# Antibody variants against a barstar domain-containing protein

Target, a barstar (barnase inhibitor) domain-containing protein (residues unprefixed): MASKQKLHLDGSEFSTLEGFYDHVSLRIIPGAEWGRNLDAFNDILRGGFGTPEEGFILCWDNHEISKRNLGYVETARQLRKRLERCHPSNTASVENYLAEALKNEGPTVFDWLVEIIQRHCPGGNEEADGIELILR

Starting Fv (heavy chain H:, light chain L:, each numbered sequentially): VH: QVQLVQSGAEVKKPGSSVKVSCKASGGFFSIYGIHWVRQAPGQGLEYLGYIIALNGFTNYNEKFKGRVTITADKSTSTAYMELSSLRSEDTAVYYCARDDLFDDDRDFEYWGQGTMVTVSS VL: DVVMTQSPLSLPVTLGQPASISCRSSQSLLSPAGINYLYWFQQRPGQSPRRLIYKASNRDSGVPDRFSGSGSGTDFTLKISRVEAEDVGVYYCMQTYTATITFGQGTKLEIK

The two are predicted to dock like this:
Amino acid sequence: MASKQKLHLDGSEFSTLEGFYDHVSLRIIPGAEWGRNLDAFNDILRGGFGTPEEGFILCWDNHEISKRNLGYVETARQLRKRLERCHPSNTASVENYLAEALKNEGPTVFDWLVEIIQRHCPGGNEEADGIELILR
Amino acid sequence: QVQLVQSGAEVKKPGSSVKVSCKASGGFFSIYGIHWVRQAPGQGLEYLGYIIALNGFTNYNEKFKGRVTITADKSTSTAYMELSSLRSEDTAVYYCARDDLFDDDRDFEYWGQGTMVTVSS
Amino acid sequence: DVVMTQSPLSLPVTLGQPASISCRSSQSLLSPAGINYLYWFQQRPGQSPRRLIYKASNRDSGVPDRFSGSGSGTDFTLKISRVEAEDVGVYYCMQTYTATITFGQGTKLEIK
Repeated sequence: MASKQKLHLDGSEFSTLEGFYDHVSLRIIPGAEWGRNLDAFNDILRGGFGTPEEGFILCWDNHEISKRNLGYVETARQLRKRLERCHPSNTASVENYLAEALKNEGPTVFDWLVEIIQRHCPGGNEEADGIELILR
Repeated sequence: QVQLVQSGAEVKKPGSSVKVSCKASGGFFSIYGIHWVRQAPGQGLEYLGYIIALNGFTNYNEKFKGRVTITADKSTSTAYMELSSLRSEDTAVYYCARDDLFDDDRDFEYWGQGTMVTVSS
Repeated sequence: DVVMTQSPLSLPVTLGQPASISCRSSQSLLSPAGINYLYWFQQRPGQSPRRLIYKASNRDSGVPDRFSGSGSGTDFTLKISRVEAEDVGVYYCMQTYTATITFGQGTKLEIK
């Protein structure tokens, strides 16, 4: 069986969600245009932006740095940005999540990204996409 | 591409309950708000409420408070709407629709196919 | 609850002619950030609503450019510059400014 291509993220090269999107543009899908949001990142893992259609190995180098940098401080920052532009019917829910993040509770941006990747890995809802995640 | 697929049609008796499912695929369900809207035959659209899957936060239209319960299961990417104490006036097509916690340009872009619930004796 | 009032409720139109649908809200939908939380949907017979316009004037991808939305605050308009046979259906405005989301009554567009 031919080995799957390995693609690398380096957690030392970004410290925000926006920086993660820049890093994906540079290292995972060079030369492609994409929506730079969580749904679009999910679509990249399906092979639609020049990545292998049968899947690939995603190596997240320095992932402990990403876990810290995309932790509760960055999560709170993202939620504050959302409060500035969410439709008013969502304000209470976003405020509730922000309060959790300020107490170091709930999922973080890092957790969101790992959850997205794991959906396409063995055991995930979209495991047929053939993704493997290696945290180093 | 995000898709919302709902459970099949149901026929119910007055006084009973119905639970409709809405399964999301092709996106990151945890950041979705799943909204429920109904449409009685030949009538307009009426809002029931929503859930944010990430933290389980709910908000209900006061008209249905006490009869509607909305839940989500992140492991199956599925939201549920349960309406209790059913009456003939609850006969409608029930839709789910999503918003996105982080991108309000995409709110209500995707809708489920609808679930017909018929309440008759 | 914010009351959304559409007019007309029935709109027979000759093919190729323009159509205009009005939506008025009982309170302003304009946020402090300058965003109007007003949406337009098309519902064809037997189908789910399809979003046409978001935030009053932004046309969705894949929606023909003959559709346009305008207005601010309490008065909003959906225009179809040249009605085609595929435009038959019911059109709804919707607001998300308040916790309880509300819809206009719908405008049934028919070809004469």

All structures and binding changes were computed predictions, not measurements.

## 1. H:Asp99 and L:Tyr97

With H:p.Asp99Leu and L:p.Tyr97Ser, predicted affinity improved greatly over the starting design. In CDR-H3, leucine gave up hydrogen bonds to His87 and Asn90, while in CDR-L3, serine kept little of tyrosine's packing against Pro88. These losses did not explain the gain, although a new H:Asp104 salt bridge to Arg85 may have contributed. This candidate became the parent, the design on which further edits were made.

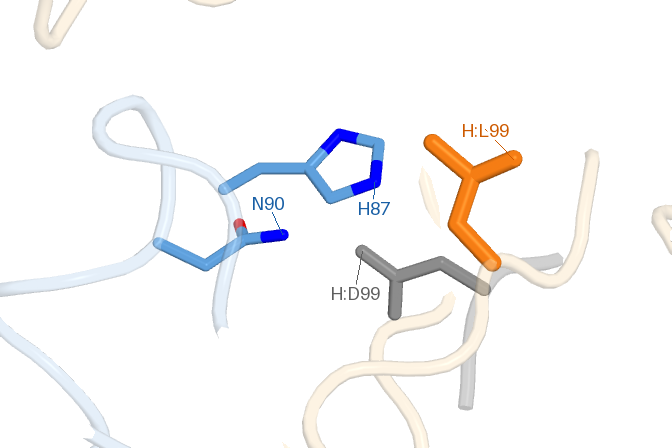
H:p.Asp99Leu beside His87 and Asn90, with the old side chain gray, the new orange and target residues blue. Throughout, dashed lines are the polar contacts of just the one model drawn; the discussion ignores those that don't recur across predictions.

## 2. L:Ala56 and L:Thr96

L:p.Ala56Gly with L:p.Thr96Ile was a large predicted setback. Position L:56 made no stable contact either way. In CDR-L3, isoleucine still lay against His87 but lost threonine's hydrogen bond to it and the backbone bond with Ser89, suggesting that a small hydroxyl side chain fitted better. The parent was kept.

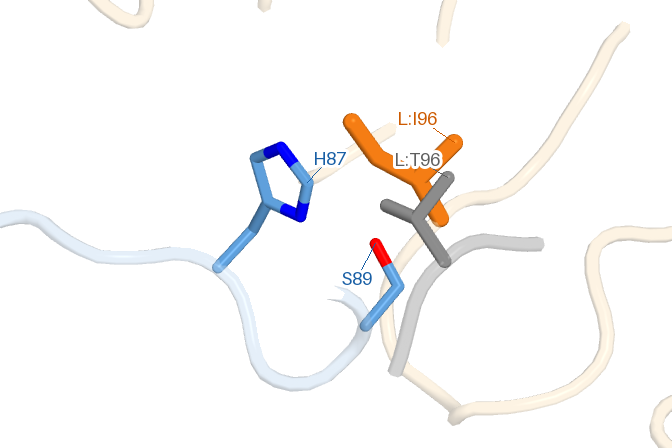
L:p.Thr96Ile beside His87 and Ser89.

## 3. H:Ser30 and L:Tyr39

The outcome of H:p.Ser30His and L:p.Tyr39Thr was a much less stable modelled complex. In CDR-H1, histidine kept serine's hydrogen bond to Glu115 and added Arg119, but nearby H:Phe28 lost Asp39, Trp112 and Glu115, perhaps through crowding. The shorter L:Thr39 no longer reached His87. Neither edit was retained.

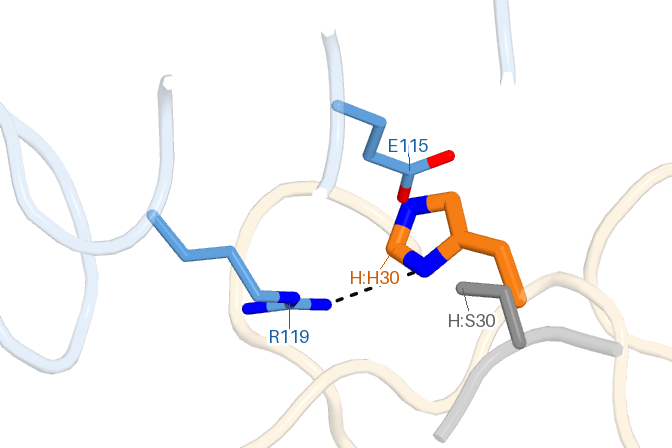
H:p.Ser30His beside Glu115 and Arg119.

## 4. H:Gly27 and L:Tyr37

H:p.Gly27Asn and L:p.Tyr37Ile weakened predicted binding and were dropped. The glycine's backbone hydrogen bond to Arg119 disappeared, as did the CDR-L1 tyrosine's packing against His87 and Pro88. The antibody also adopted a different pose, making local explanations uncertain.

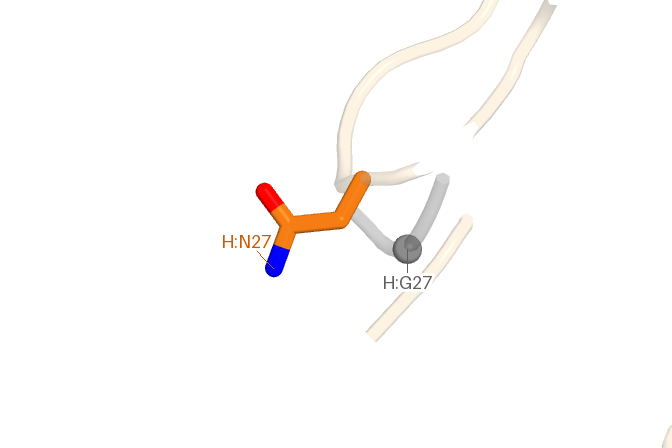
H:p.Gly27Asn, with the parent laid onto the new pose.

## 5. H:Leu99 and H:Asp107

As a result of H:p.Leu99Asp and H:p.Asp107Pro, predicted affinity increased. Neither CDR-H3 position had engaged the target consistently in the parent. The restored aspartate regained hydrogen bonds to His87 and Asn90, and proline rested against His87, possibly also stiffening the binder's loop. Their contributions could not be separated, and both joined L:Ser97 in the new parent.

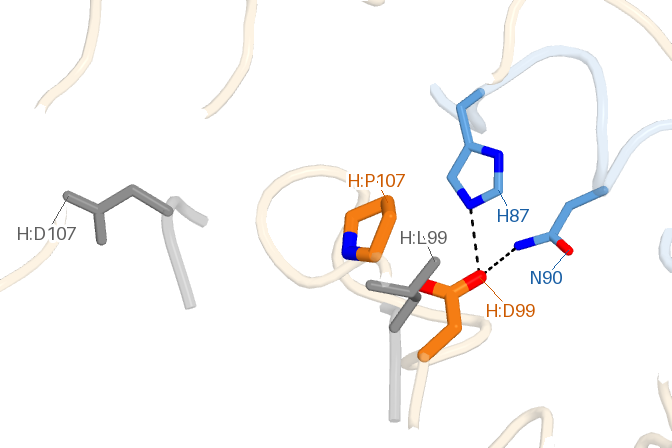
H:p.Leu99Asp and H:p.Asp107Pro beside His87 and Asn90.

## 6. H:Tyr50 and H:Asp100

In the candidate carrying H:p.Tyr50Arg and H:p.Asp100Phe, the predicted hold on the target was far weaker. The CDR-H2 tyrosine had hydrogen-bonded to the Ser89 backbone and packed against Ser93, while H:Asp100 had sat near the similarly charged Asp39. No reliable pose emerged, so the new contacts could not be assessed. The parent stood.

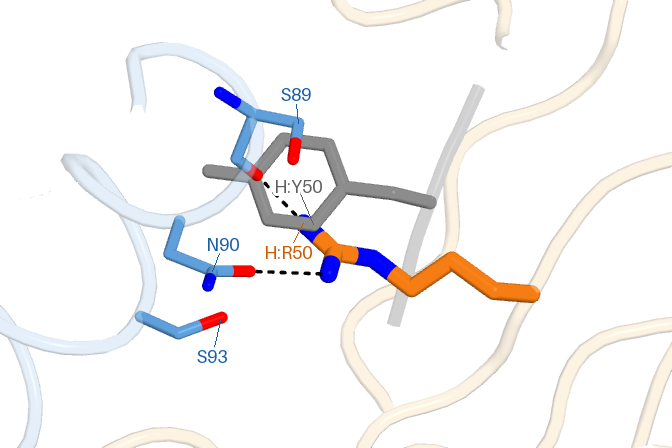
H:p.Tyr50Arg beside Ser89, Asn90 and Ser93.

## 7. H:Asp100 and L:Tyr37

With H:p.Asp100Tyr and L:p.Tyr37Phe, predicted affinity fell far below the parent's. H:Tyr100 replaced the like-charge pairing with packing against Asp39, and L:Phe37 kept His87 and Pro88 while adding Cys86. These contacts did not explain the decline, though H:Asp104 lost its packing against Cys86 and His87. Both edits were discarded.

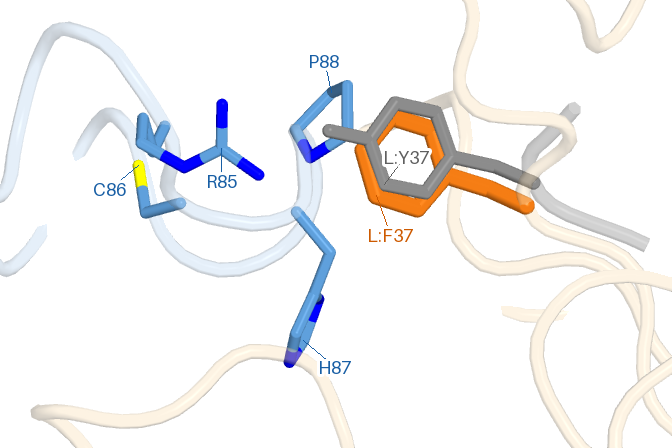
L:p.Tyr37Phe beside Arg85, Cys86, His87 and Pro88.

## 8. H:Gly27 and H:Asn55

H:p.Gly27Tyr with H:p.Asn55Glu was a predicted setback. H:Tyr27 preserved the backbone bond to Arg119. In CDR-H2, glutamate exchanged asparagine's hydrogen bond to Asn96 for contacts with Tyr97 and Pro107, but brought negative charge near Glu100, where repulsion may have outweighed them. The parent was unchanged.

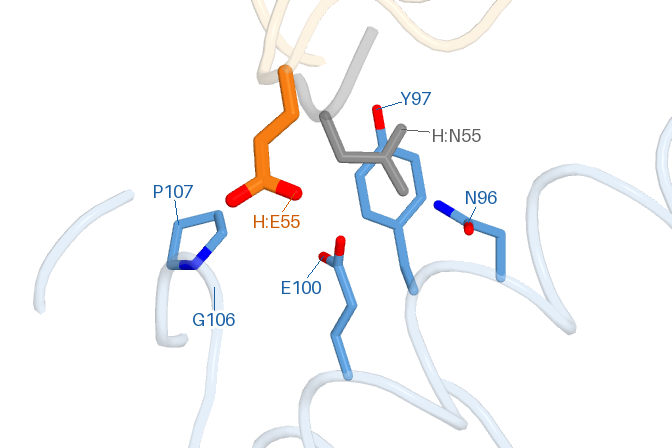
H:p.Asn55Glu beside Asn96, Tyr97, Glu100 and Pro107.

## 9. H:Gly26 and H:Asp100

The outcome of H:p.Gly26Glu and H:p.Asp100Asn was a more stable modelled complex. Position H:26 only grazed Arg46 before and after. H:Asn100 hydrogen-bonded to Asp39, plausibly turning repulsion into attraction without the bulk of the aromatics tried earlier, and H:Asp104 gained a salt bridge to Arg82. Neither edit was tested alone, and both were carried forward.

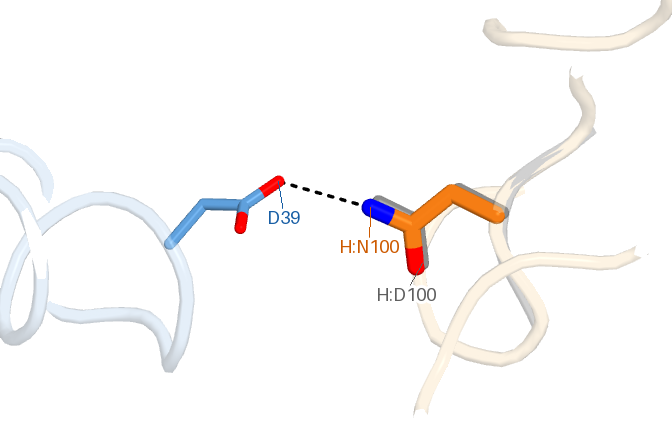
H:p.Asp100Asn beside Asp39.

## 10. H:Tyr32 and L:Tyr37

H:p.Tyr32Phe and L:p.Tyr37Arg greatly weakened predicted binding. The first removed the hydroxyl from a CDR-H1 tyrosine that had hydrogen-bonded to Asp39. The second replaced the ring against His87 and Pro88 with a positive charge, potentially near Arg85. Either could have been costly, but the pose was too uncertain to interpret. The parent was kept.

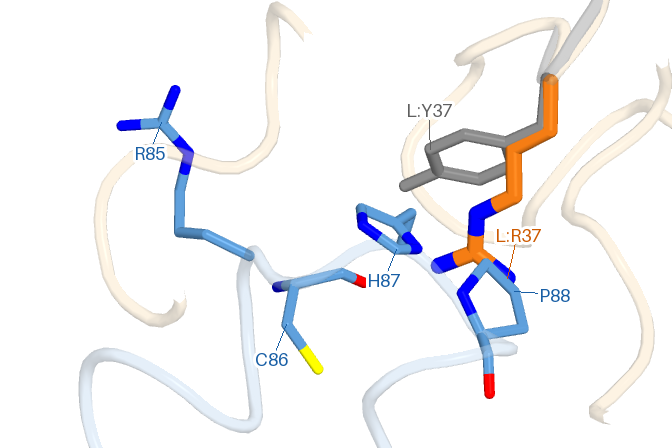
L:p.Tyr37Arg laid onto the parent's pose, beside Arg85, Cys86, His87 and Pro88.

## 11. H:Asn55 and H:Phe102

As a result of H:p.Asn55Arg and H:p.Phe102Pro, predicted affinity decreased sharply. Arginine traded hydrogen bonds to Asn96 and Glu100 for a Glu100 salt bridge and broader packing. In CDR-H3, phenylalanine had nestled among Leu38, Leu79, Arg82 and Trp112, with a backbone bond to Arg82. Proline touched only Leu38, probably leaving this largely hydrophobic site underfilled. Neither edit was retained.

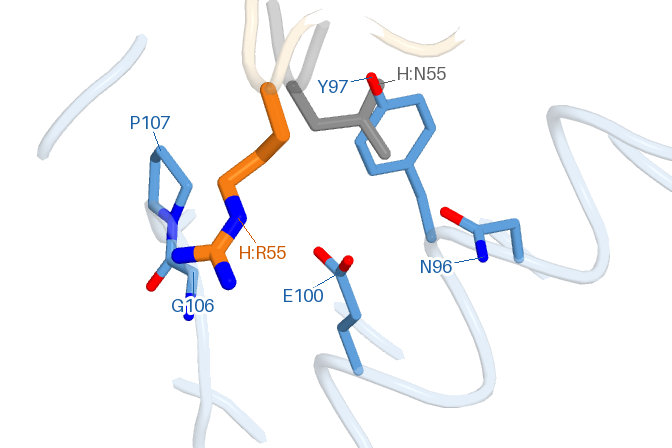
H:p.Asn55Arg beside Asn96, Tyr97, Glu100 and Pro107.

## 12. H:Asn55 and H:Pro107

In the candidate carrying H:p.Asn55Arg and H:p.Pro107Asp, the predicted hold was far weaker. Arginine again bridged to Glu100 and lost Asn96, while aspartate, like proline, lay against His87. Arginine's bulk or the loss of proline's rigidity might have been responsible, but the contacts did not settle this. The parent stood.

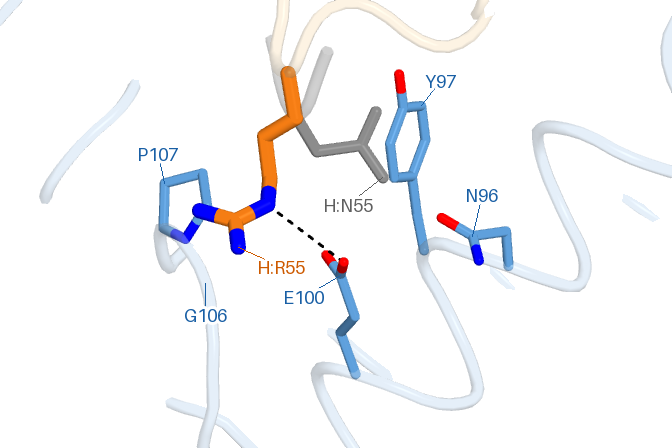
H:p.Asn55Arg beside Asn96, Tyr97, Glu100, Gly106 and Pro107.

## 13. H:Gly27 and H:Phe102

With H:p.Gly27Glu and H:p.Phe102Asp, predicted affinity diminished greatly against the parent. Both placed carboxylates near Asp39, probably repelling it. H:Glu27 lost the backbone bond to Arg119, and H:Asp102, despite hydrogen-bonding to the Leu38 backbone, no longer packed against Leu79, Arg82 or Trp112. Both edits were dropped.

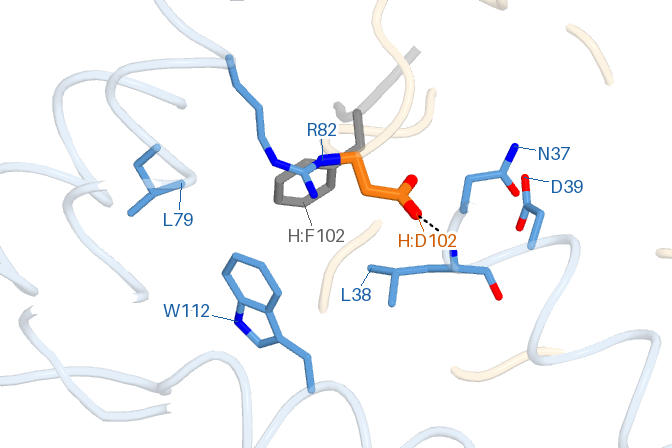
H:p.Phe102Asp beside Leu38, Asp39, Leu79, Arg82 and Trp112.

## 14. H:Phe57 and L:Tyr37

H:p.Phe57Asn with L:p.Tyr37His was a large predicted setback. The CDR-H2 phenylalanine had covered Ala92, Ser93 and Asn96 along a target helix, and asparagine's hydrogen bond to Ser93 was perhaps a poor substitute. L:His37 maintained packing against His87 and Pro88, but H:Asp104 lost its Arg82 salt bridge. The parent was unchanged.

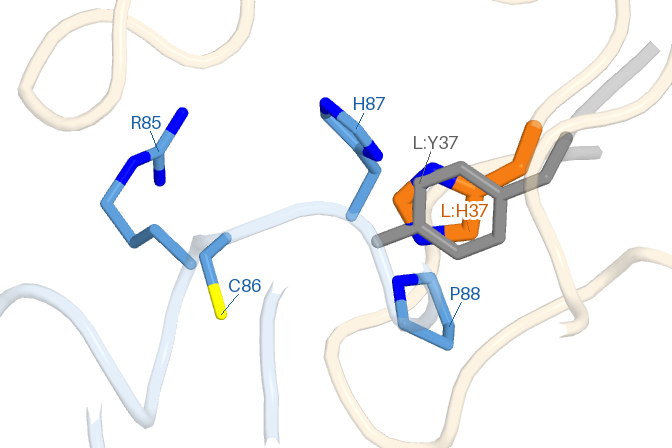
L:p.Tyr37His beside Arg85, Cys86, His87 and Pro88.

## 15. H:Phe29 and H:Tyr50

The outcome of H:p.Phe29Tyr and H:p.Tyr50Leu was a strongly destabilized modelled complex. H:Tyr29 packed against Glu115 and Arg119, where phenylalanine had only brushed Arg119, but neighbouring H:Gly27 and H:Phe28 lost their backbone bonds to the target. H:Leu50 lost the Ser89 bond and most contact with Ser93, suggesting that tyrosine's reach and hydroxyl mattered there. Neither edit was kept.

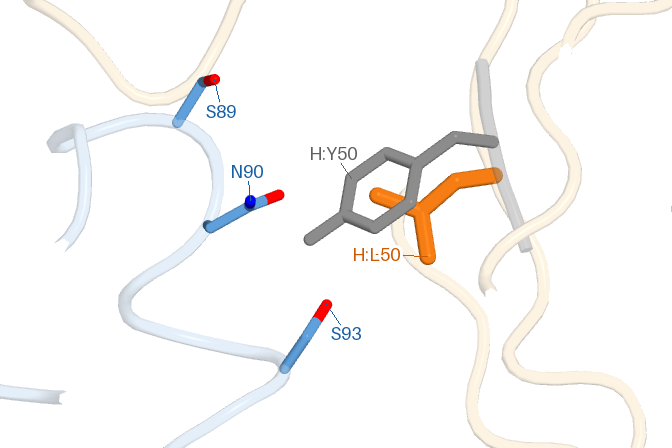
H:p.Tyr50Leu beside Ser89, Asn90 and Ser93.

## 16. H:Glu26 and H:Ile31

H:p.Glu26Asp and H:p.Ile31Phe greatly weakened predicted binding. Aspartate turned a marginal Arg46 contact into a salt bridge, while phenylalanine met Trp112 and Ile116 instead of Leu38. The larger ring may have displaced its neighbours, since H:Phe28 lost Trp112 and both it and H:Tyr32 lost hydrogen bonds to Asp39. The parent was retained.

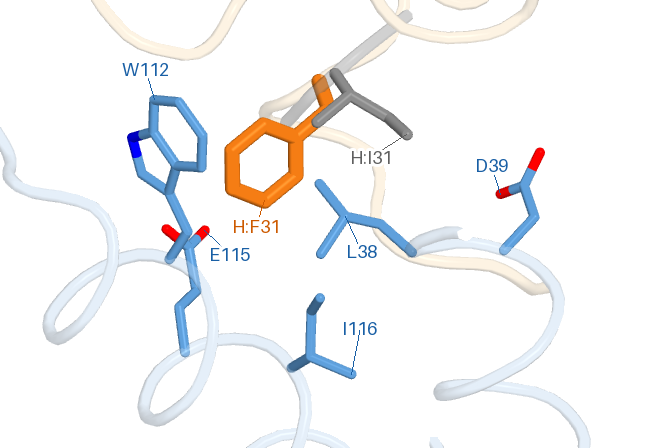
H:p.Ile31Phe beside Leu38, Asp39, Trp112 and Ile116.

## What the predictions favored

The best design overall was candidate 9: VH: QVQLVQSGAEVKKPGSSVKVSCKASEGFFSIYGIHWVRQAPGQGLEYLGYIIALNGFTNYNEKFKGRVTITADKSTSTAYMELSSLRSEDTAVYYCARDNLFDDDRPFEYWGQGTMVTVSS VL: DVVMTQSPLSLPVTLGQPASISCRSSQSLLSPAGINYLYWFQQRPGQSPRRLIYKASNRDSGVPDRFSGSGSGTDFTLKISRVEAEDVGVYYCMQTSTATITFGQGTKLEIK

It carried H:p.Gly26Glu, H:p.Asp100Asn, H:p.Asp107Pro and L:p.Tyr97Ser, and its predicted binding was far stronger than the starting design's.

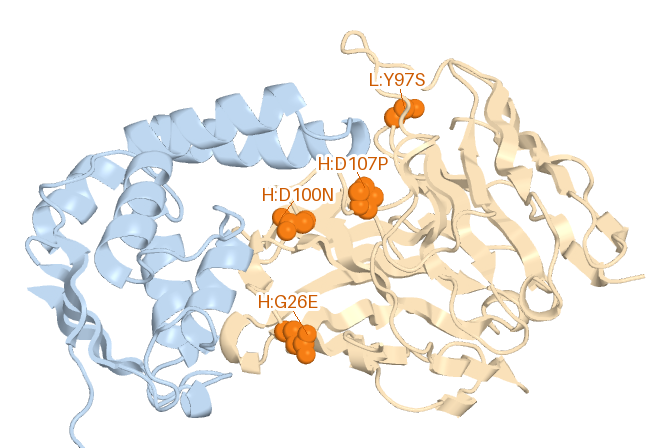
The final complex, with the target pale blue, the binder pale orange and side chains differing from the start as orange spheres.

Because edits came in pairs, preferences at single positions remained inferences. The predictions favored aromatic packing by H:Phe28 against Trp112 and Ile116, H:Phe102 among Leu38, Leu79 and Trp112, and H:Phe57 over Ala92 and Ser93. Around His87 to Asn90, they favored hydrogen bonds from H:Asp99, H:Tyr50 and L:Thr96, with packing from H:Pro107 and L:Tyr37. Neutral hydrogen-bonding side chains suited the target's acids: H:Tyr32 and H:Asn100 at Asp39, H:Asn55 at Glu100, and H:Ser30 at Glu115. Acidic H:Asp104 complemented Arg82 and Arg85.

The predictions disfavored negative charge near Asp39, long charged side chains at H:55, added bulk at H:27, H:30, H:31 or H:100, and every tested replacement of L:Tyr37. New salt bridges did not rescue candidates that gave up the established contacts of H:Phe28, H:Asn55 or H:Phe102.